Substitutions in a nanobody designed against a tRNA methyltransferase

The target is bacterial tRNA (cytidine(34)-2'-O)-methyltransferase: MIHIILYEPEIPQNTGALIRLSANMGAHLHLIQPYAFDLSEKKVRRAGLDYAELANLKEHASLEACLETIKPNRVFALTTKTERYYTEPVFENGDAFLFGPETRGLPKDVIESVPEDQRLTIPMIPGGRSLNLANAVSVMAYEAWRQLGFDMNL

The starting nanobody, numbered sequentially rather than by an antibody scheme, is: EVQLVESGGGLVQPGGSLRLSCAASGRTSSGIAMGWYRQAPGKGRELVAGIRLSSGITGYADSVKGRFTISRDNAKNTLYLQMNSLRPEDTAVYYCAFGLLLFPYSKYDQAAYWGQGTLVTVSS

A model of the two together, with the target as the first chain:
Amino acid sequence: MIHIILYEPEIPQNTGALIRLSANMGAHLHLIQPYAFDLSEKKVRRAGLDYAELANLKEHASLEACLETIKPNRVFALTTKTERYYTEPVFENGDAFLFGPETRGLPKDVIESVPEDQRLTIPMIPGGRSLNLANAVSVMAYEAWRQLGFDMNL
Amino acid sequence: EVQLVESGGGLVQPGGSLRLSCAASGRTSSGIAMGWYRQAPGKGRELVAGIRLSSGITGYADSVKGRFTISRDNAKNTLYLQMNSLRPEDTAVYYCAFGLLLFPYSKYDQAAYWGQGTLVTVSS
């Protein structure tokens, strides 16, 4: 079981895609306020999600509140400000993966609060555009789940 | 960048007291927790005490509960560890630490920054 943490996400379509991803793989999804979009049942249904898919979703007033609630094994920060690839650590149940807002990335002070060996990047060919948040989360989450043997005992 | 400088270590007799200090500089206002780790010779580091920077909530390892008190002076940006009723098994290098997860619910050291350490020796 892994945790996906979205820090102040900006684009509701990315969050909607990740609600479904998290439901499909049995990951816990955490949203760190503030964000401008609304997760009311009506808006979620207009995005093509059913209410059952929200069961894995939690909202938190702050990163500190989130971490106190979930008490993760480790926190890995996804950032371009490192050379350690997302595949290099050996992941374990209870690991959390922290992603920044789409247009800004994680604040530098948040990244610097994470141990250096827990800062990870997804490699890209030089000159490529930044990965979409939903794609980056999907790549990271499925690598972690692969290492856990695709365990379905959530 | 965060910088942490410990002081206050020394030699003390069993039953005595010491107060460790950690002067913090840099971008500590964005961090979530500070704490104290210790490392006895030939052993791994263990978390001794932690404090959440925004809430002030503290946590302690079982081995030091009731004897050690972590505190913070907001005005001086300084972290303290008051160590009372010291025992020979408290002998270690004590490190100040900063990061997201410093409470003792993980087997991993979760500190992003460490101080240089200050030696505490409890011996008659």
């Amino acid at each position: 079981m892994i945790h996906i943490i979205l820090y102040e996400p900006e684009i509701p379509q990315n969050t909607g895609a990740l609600i479904r991803l998290s439901a499909n793989m049995g990951a816990h999804l955490h949203l760190i306020q503030p964000y401008a979009f609304d997760l009311s049942e009506k808006k979620v249904r207009r995005a093509g999600l059913d209410y059952a898919e929200l069961a894995n979703l939690k909202e938190h007033a702050s990163l500190e509140a989130c971490l106190e609630t979930i008490k993760p094994n480790r926190v890995f920060a996804l950032t371009t400000k490192t050379e350690r690839y997302y595949t290099e650590p050996v992941f374990e149940n209870g690991d959390a993966f922290l992603f920044g807002p789409e247009t800004r990335g994680l604040p530098k002070d948040v990244i610097e609060s994470v141990p250096e060996d827990q800062r990870l990047t997804i490699p890209m060919i030089p000159g490529g555009r930044s990965l979409n948040l939903a794609n980056a989360v999907s790549v990271m989450a499925y690598e972690a789940w692969r290492q856990l043997g695709f365990d379905m005992n959530l | 960048e965060v910088q942490l400088v410990e002081s206050g270590g020394g030699l003390v007799q069993p039953g005595g007291s010491l107060r460790l200090s950690c002067a913090a500089s840099g971008r500590t206002s964005s961090g979530i927790a500070m704490g104290w780790y210790r490392q006895a010779p030939g052993k791994g580091r263990e978390l001794v005490a932690g404090i959440r920077l925004s809430s002030g909530i503290t946590g302690y390892a079982d081995s030091v509960k009731g004897r050690f008190t972590i505190s913070r002076d907001n005005a001086k940006n300084t972290l303290y560890l008051q160590m009372n009723s010291l025992r020979p098994e408290d002998t270690a290098v004590y490190y100040c630490a900063f990061g997201l997860l410093l409470f003792p619910y993980s087997k991993y050291d979760q500190a992003a920054y460490w101080g240089q350490g200050t030696l505490v020796t409890v011996s008659s």

All structures and binding effects here are computed, not measured, and may be mistaken.

With the starting nanobody as the template, what does F98N+L101I+Y105F do? The candidate ranks far lower. In the template, binder L101 lies against target L67, P72, R74 and V75, binder Y105 rests on target K71, and binder F98 grazes target S113. The candidate has no reliable modelled pose, and the loss cannot be assigned to any one substitution.

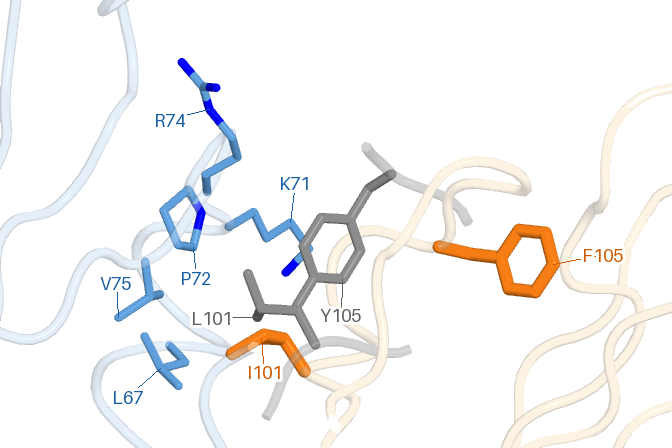
L101I and Y105F are overlaid on the template's pose, with old side chains gray, new ones orange, and target L67, K71, P72, R74 and V75 blue. Each close-up shows one of several predicted models, with close polar atoms joined by dashes; some don't hold up in repeat predictions, and the text doesn't count them.

How does S30K+S106V+Y108S fare? It is far inferior by the score. Binder Y108 lies along target N73, R74 and E92 and hydrogen-bonds to E92, while binder S106 bonds to the N73 backbone. Neither replacement keeps a steady contact, and binder K107 loses its salt bridge to target E92. Binder position 30 leaves target D109 to pair with target E8, suggesting a shifted pose.

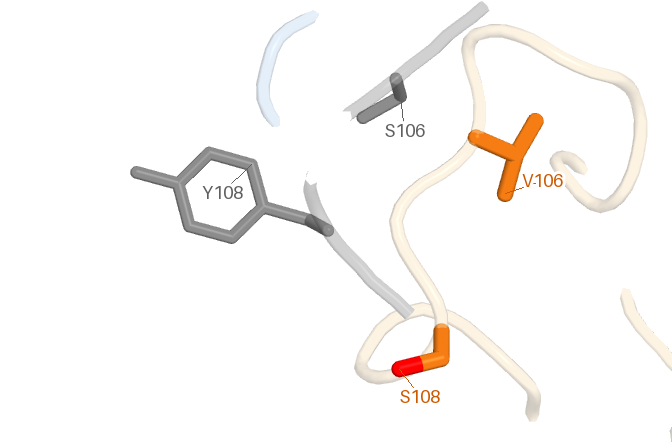
Y108S and S106V are shown with the template laid onto the candidate's pose.

What follows from G99N alone? The candidate ranks much lower. Binder G99, in CDR3, only brushes target S113, and with asparagine there the complex cannot be modelled confidently. Glycine may allow a backbone shape or close approach that a side chain obstructs.

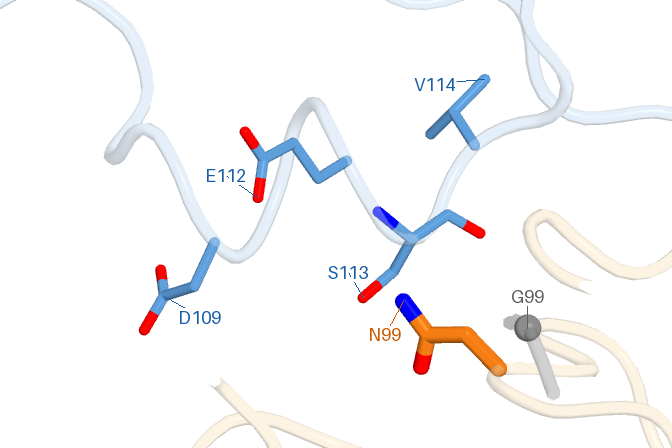
G99N is overlaid on the template's pose near target D109, E112, S113 and V114.

Where does F98L+L100K+L101W place? It ranks far lower, with no dependable pose. Binder L100 nestles against target L67, V75 and S113 and shares a backbone hydrogen bond with S113. Lysine would bring a charge into this largely nonpolar site, a plausible cost, although the other substitutions may contribute.

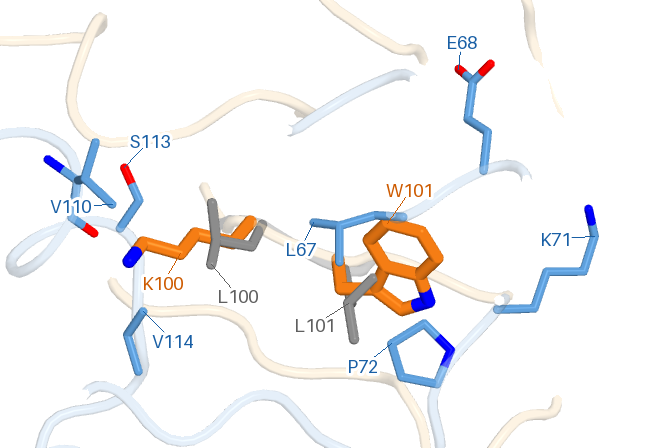
L100K and L101W are overlaid on the template's pose near target L67, P72 and S113.

Does R27L in CDR1 change the ranking? The candidate is about level with the template and is not adopted. Binder R27 sits near the similarly positive target K108. Leucine removes that pairing but finds no lasting contact, so any repulsion seems to cost little.

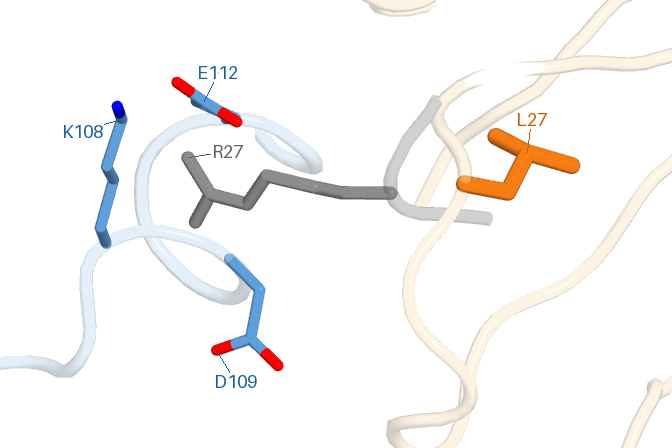
R27L appears beside target K108, D109 and E112.

What comes of G99N+A111V+Y113M? It is much inferior by the score. Binder N99 now presses on target S113, but binder position 111 loses its faint touch on target P115, and M113 gives up the tyrosine's contact with target E112. Despite some new contacts elsewhere, binder L100 also leaves target V75. Since G99N is harmful alone, it could account for the drop.

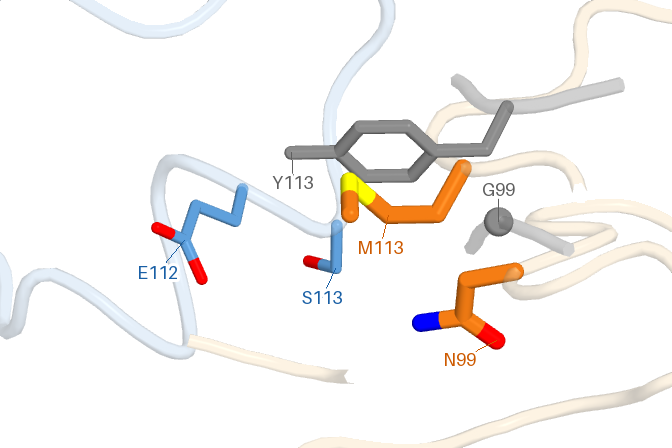
G99N and Y113M appear with target E112 and S113.

How does S30Y+I32L+L101W compare? It ranks about the same, leaving the template unchanged. Binder Y30 hydrogen-bonds to target Y7 and covers target D109 and V110, while binder L32 newly reaches target S113. Binder W101 keeps target L67 but trades P72, R74 and V75 for E68 and K71. Gains and losses may cancel, and tryptophan at 101 is evidently tolerable in this setting.

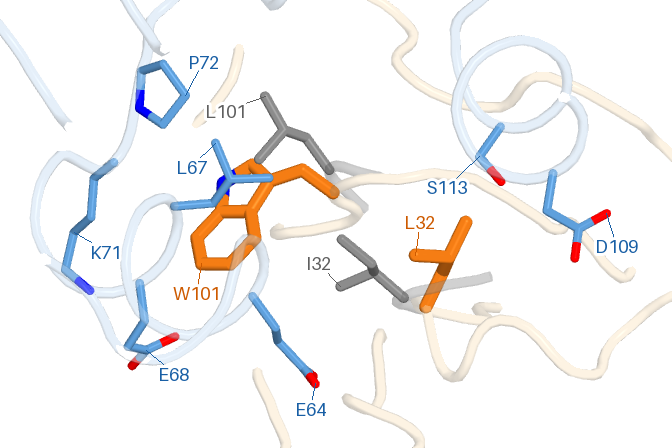
L101W and I32L appear among target L67, E68, K71 and S113.

What is the effect of F98D by itself? The candidate ranks far lower and yields no trustworthy pose. The slight contact between binder F98 and target S113 does not explain this. The ring may support the base of CDR3 from within the nanobody, a role that a small, charged aspartate would fill poorly.

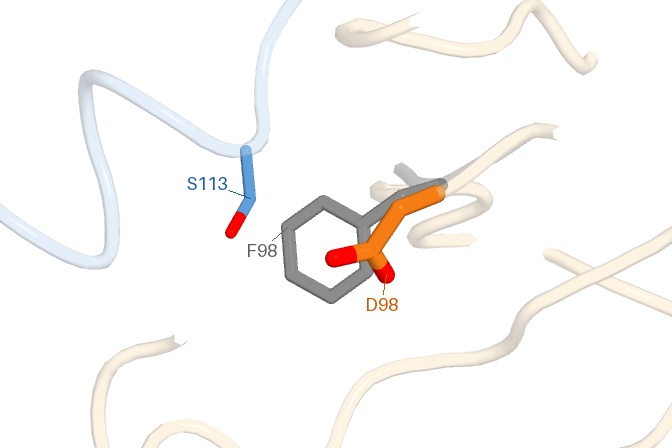
F98D is overlaid on the template's pose beside target S113.

What happens with S30N+G99K+A112V? By the score it is far inferior. Binder S30 contacts target D109, and the small binder residues G99 and A112 both adjoin target S113. Larger side chains could crowd that helix, consistent with G99N, but the candidate's pose is too uncertain to show it.

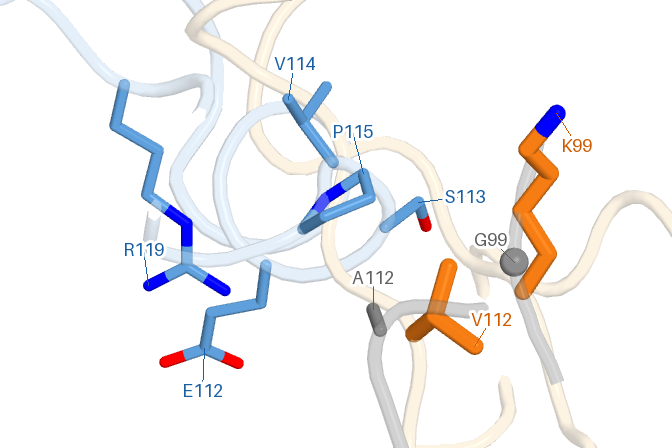
A112V and G99K are overlaid on the template's pose near target E112, S113, V114 and P115.

How is Y108I+Q110N+A111W ranked? It comes out much lower, without a convincing pose. It removes the binder tyrosine that bonds to target E92, shortens the glutamine that reaches target R74 and Q118, and adds a bulky ring near target P115. Their effects cannot be separated here.

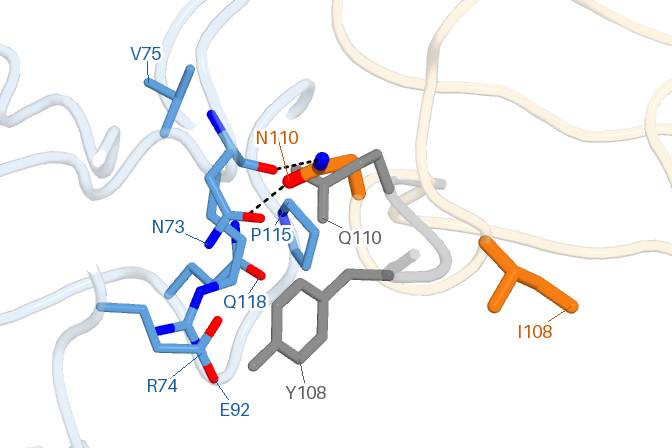
Q110N and Y108I appear with target N73, R74, E92 and Q118.

What does R52S do in CDR2? The ranking hardly moves, and the template stays. Binder R52 forms a salt bridge with target E68, whereas serine hydrogen-bonds to both target E64 and E68. These bonds may offset the lost charge pair and the reduced contacts of binder S55 and L101.

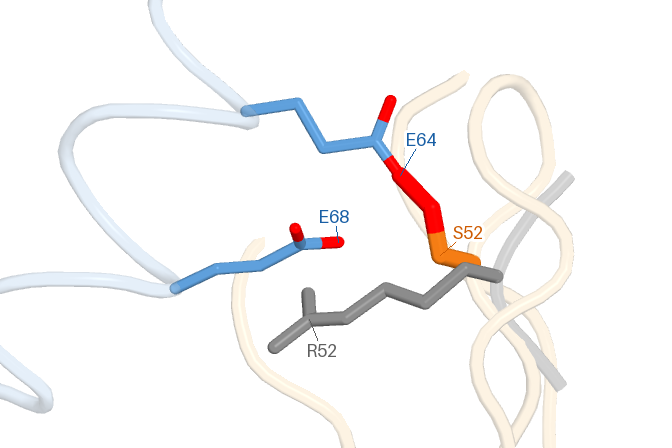
R52S appears beside target E64 and E68.

Where does S30R+Y108N+Y113K stand? It is roughly equal by the score and is not kept. Binder R30 gains a salt bridge to target D109, and binder N108 hydrogen-bonds to target N73. Meanwhile binder K113 has no steady partner, and the links from binder positions 107 and 108 to target E92 vanish. The tyrosine at 108 is thus replaceable, perhaps because other contacts compensate.

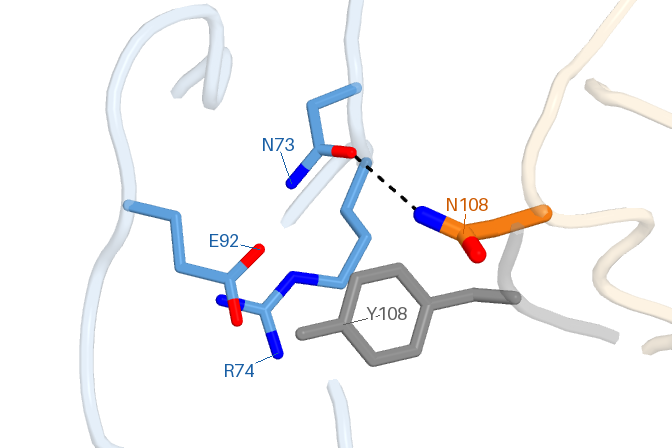
Y108N appears with target N73, R74 and E92.

What results from I32F+F103Y+S106L? The candidate ranks higher and becomes the template. Binder positions 32 and 103 have no steady contacts beforehand; now F32 spreads over target D109, V110 and S113, and Y103 meets target K71. Binder L106 gives up the serine's bond to target N73, and binder L101 withdraws from target L67, R74 and V75. The ring laid against the helix may drive the gain, but no candidate isolates it.

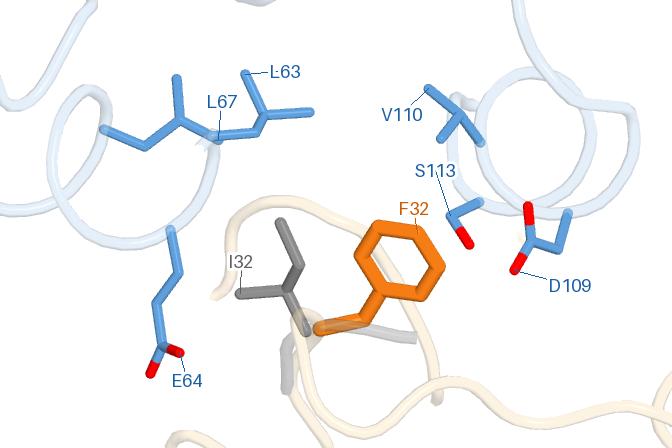
I32F appears among target L63, L67, D109, V110 and S113.

On this template, how does L101F perform? It is superior by the score and is carried forward. Binder L101 here contacts only target P72, while phenylalanine spans target L67, P72 and V75. The gain belongs to this substitution, probably because the flat, larger ring fills a nonpolar patch that leucine no longer covers.

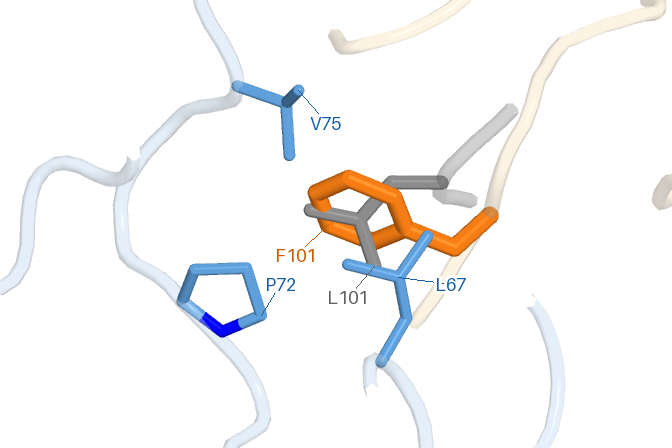
L101F appears with target L67, P72 and V75.

What does F32T+Q110Y+A111M bring? It ranks far lower, and no pose is predicted with confidence. Threonine removes the binder ring that covers target D109, V110 and S113. Tyrosine replaces binder Q110, which now hydrogen-bonds to target Q118 and the V75 backbone, and methionine adds bulk near target P115. Any of these could be responsible.

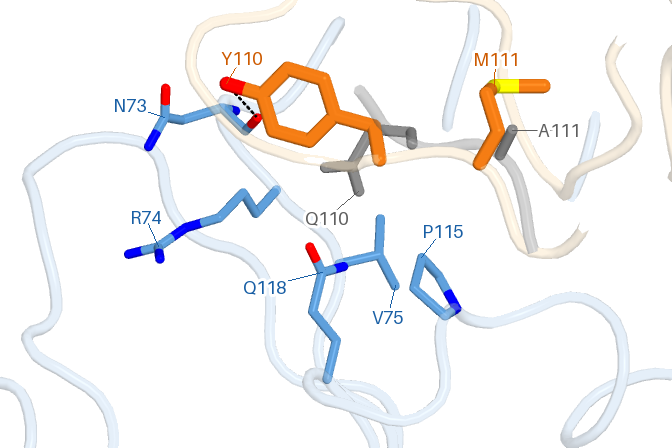
Q110Y and A111M appear with target R74, V75, P115 and Q118.

How does Y105G+Q110N+Y113W turn out? It ranks higher and becomes the template. Binder N110 keeps the bond to target Q118 and switches its backbone partner from target V75 to N73. Binder W113 hydrogen-bonds to the backbone of target E112, a residue the tyrosine only leans on. Binder position 105 has no steady contact before or after. Binder R52 and Y103 lose some polar links, so the contacts do not fully explain the gain, and no single substitution can claim it.

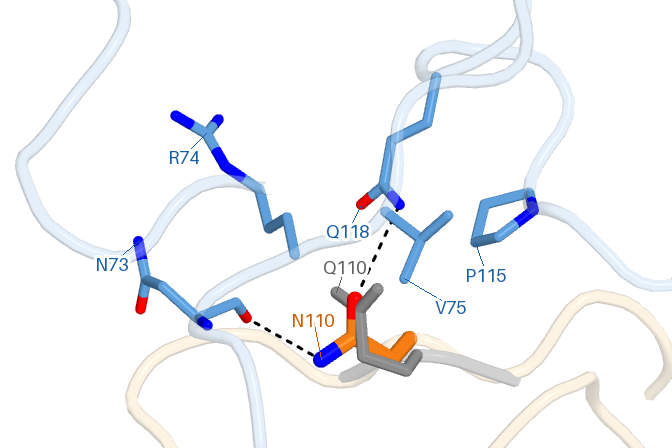
Q110N appears with target N73, R74, V75 and Q118.

What is the outcome of S54R+S55I+Y103N? It ranks about level and is not adopted. Binder R54 still bonds to target E64, through backbone, while binder I55 and I57 settle against target E64 and E68, respectively. Binder N103 almost loses target K71, and binder R52 no longer rests on target E68, so the exchanges may balance.

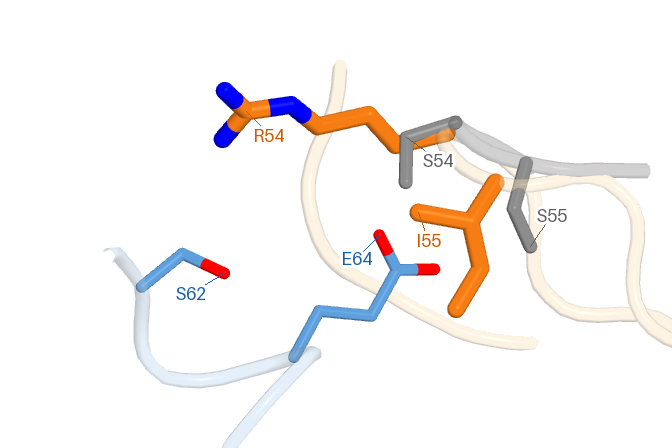
S54R and S55I appear beside target S62 and E64.

The best design carries I32F+L101F+F103Y+Y105G+S106L+Q110N+Y113W, ranks far higher than the start, and has a confidently predicted interface: EVQLVESGGGLVQPGGSLRLSCAASGRTSSGFAMGWYRQAPGKGRELVAGIRLSSGITGYADSVKGRFTISRDNAKNTLYLQMNSLRPEDTAVYYCAFGLFLYPGLKYDNAAWWGQGTLVTVSS

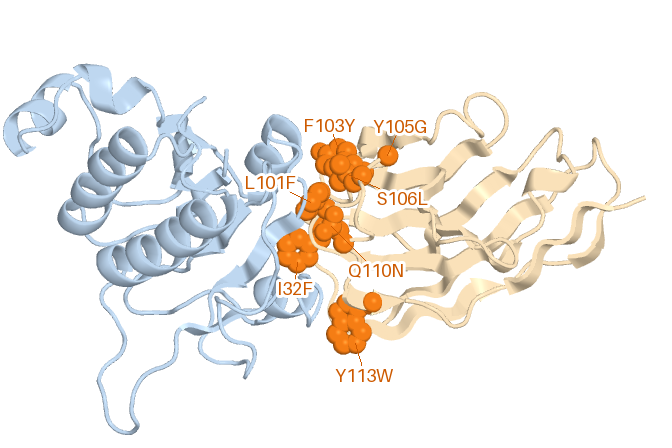
The whole complex shows the target in pale blue and the binder in pale orange, with side chains that differ from the start as orange spheres.

The predictions favor a nonpolar center: binder L100 against target L63, L67, V75 and S113, with its backbone bond to S113; phenylalanine at binder 101 over target L67 and P72; and, less certainly, phenylalanine at binder 32 on target D109, V110 and S113. Around it they favor polar partners, with binder R52 and S54 facing target E68 and E64, binder K107 and Y108 facing target E92, an amide at binder 110 reaching target Q118, and binder W113 bonding to the target E112 backbone. This rim allows some exchange, as at binder 52 and 108. The predictions also favor keeping binder F98 and G99, since aspartate at 98 and asparagine at 99 each cause a large drop alone. On weaker evidence from combined substitutions, they disfavor a charge at binder 100 and added bulk at binder 110 to 112.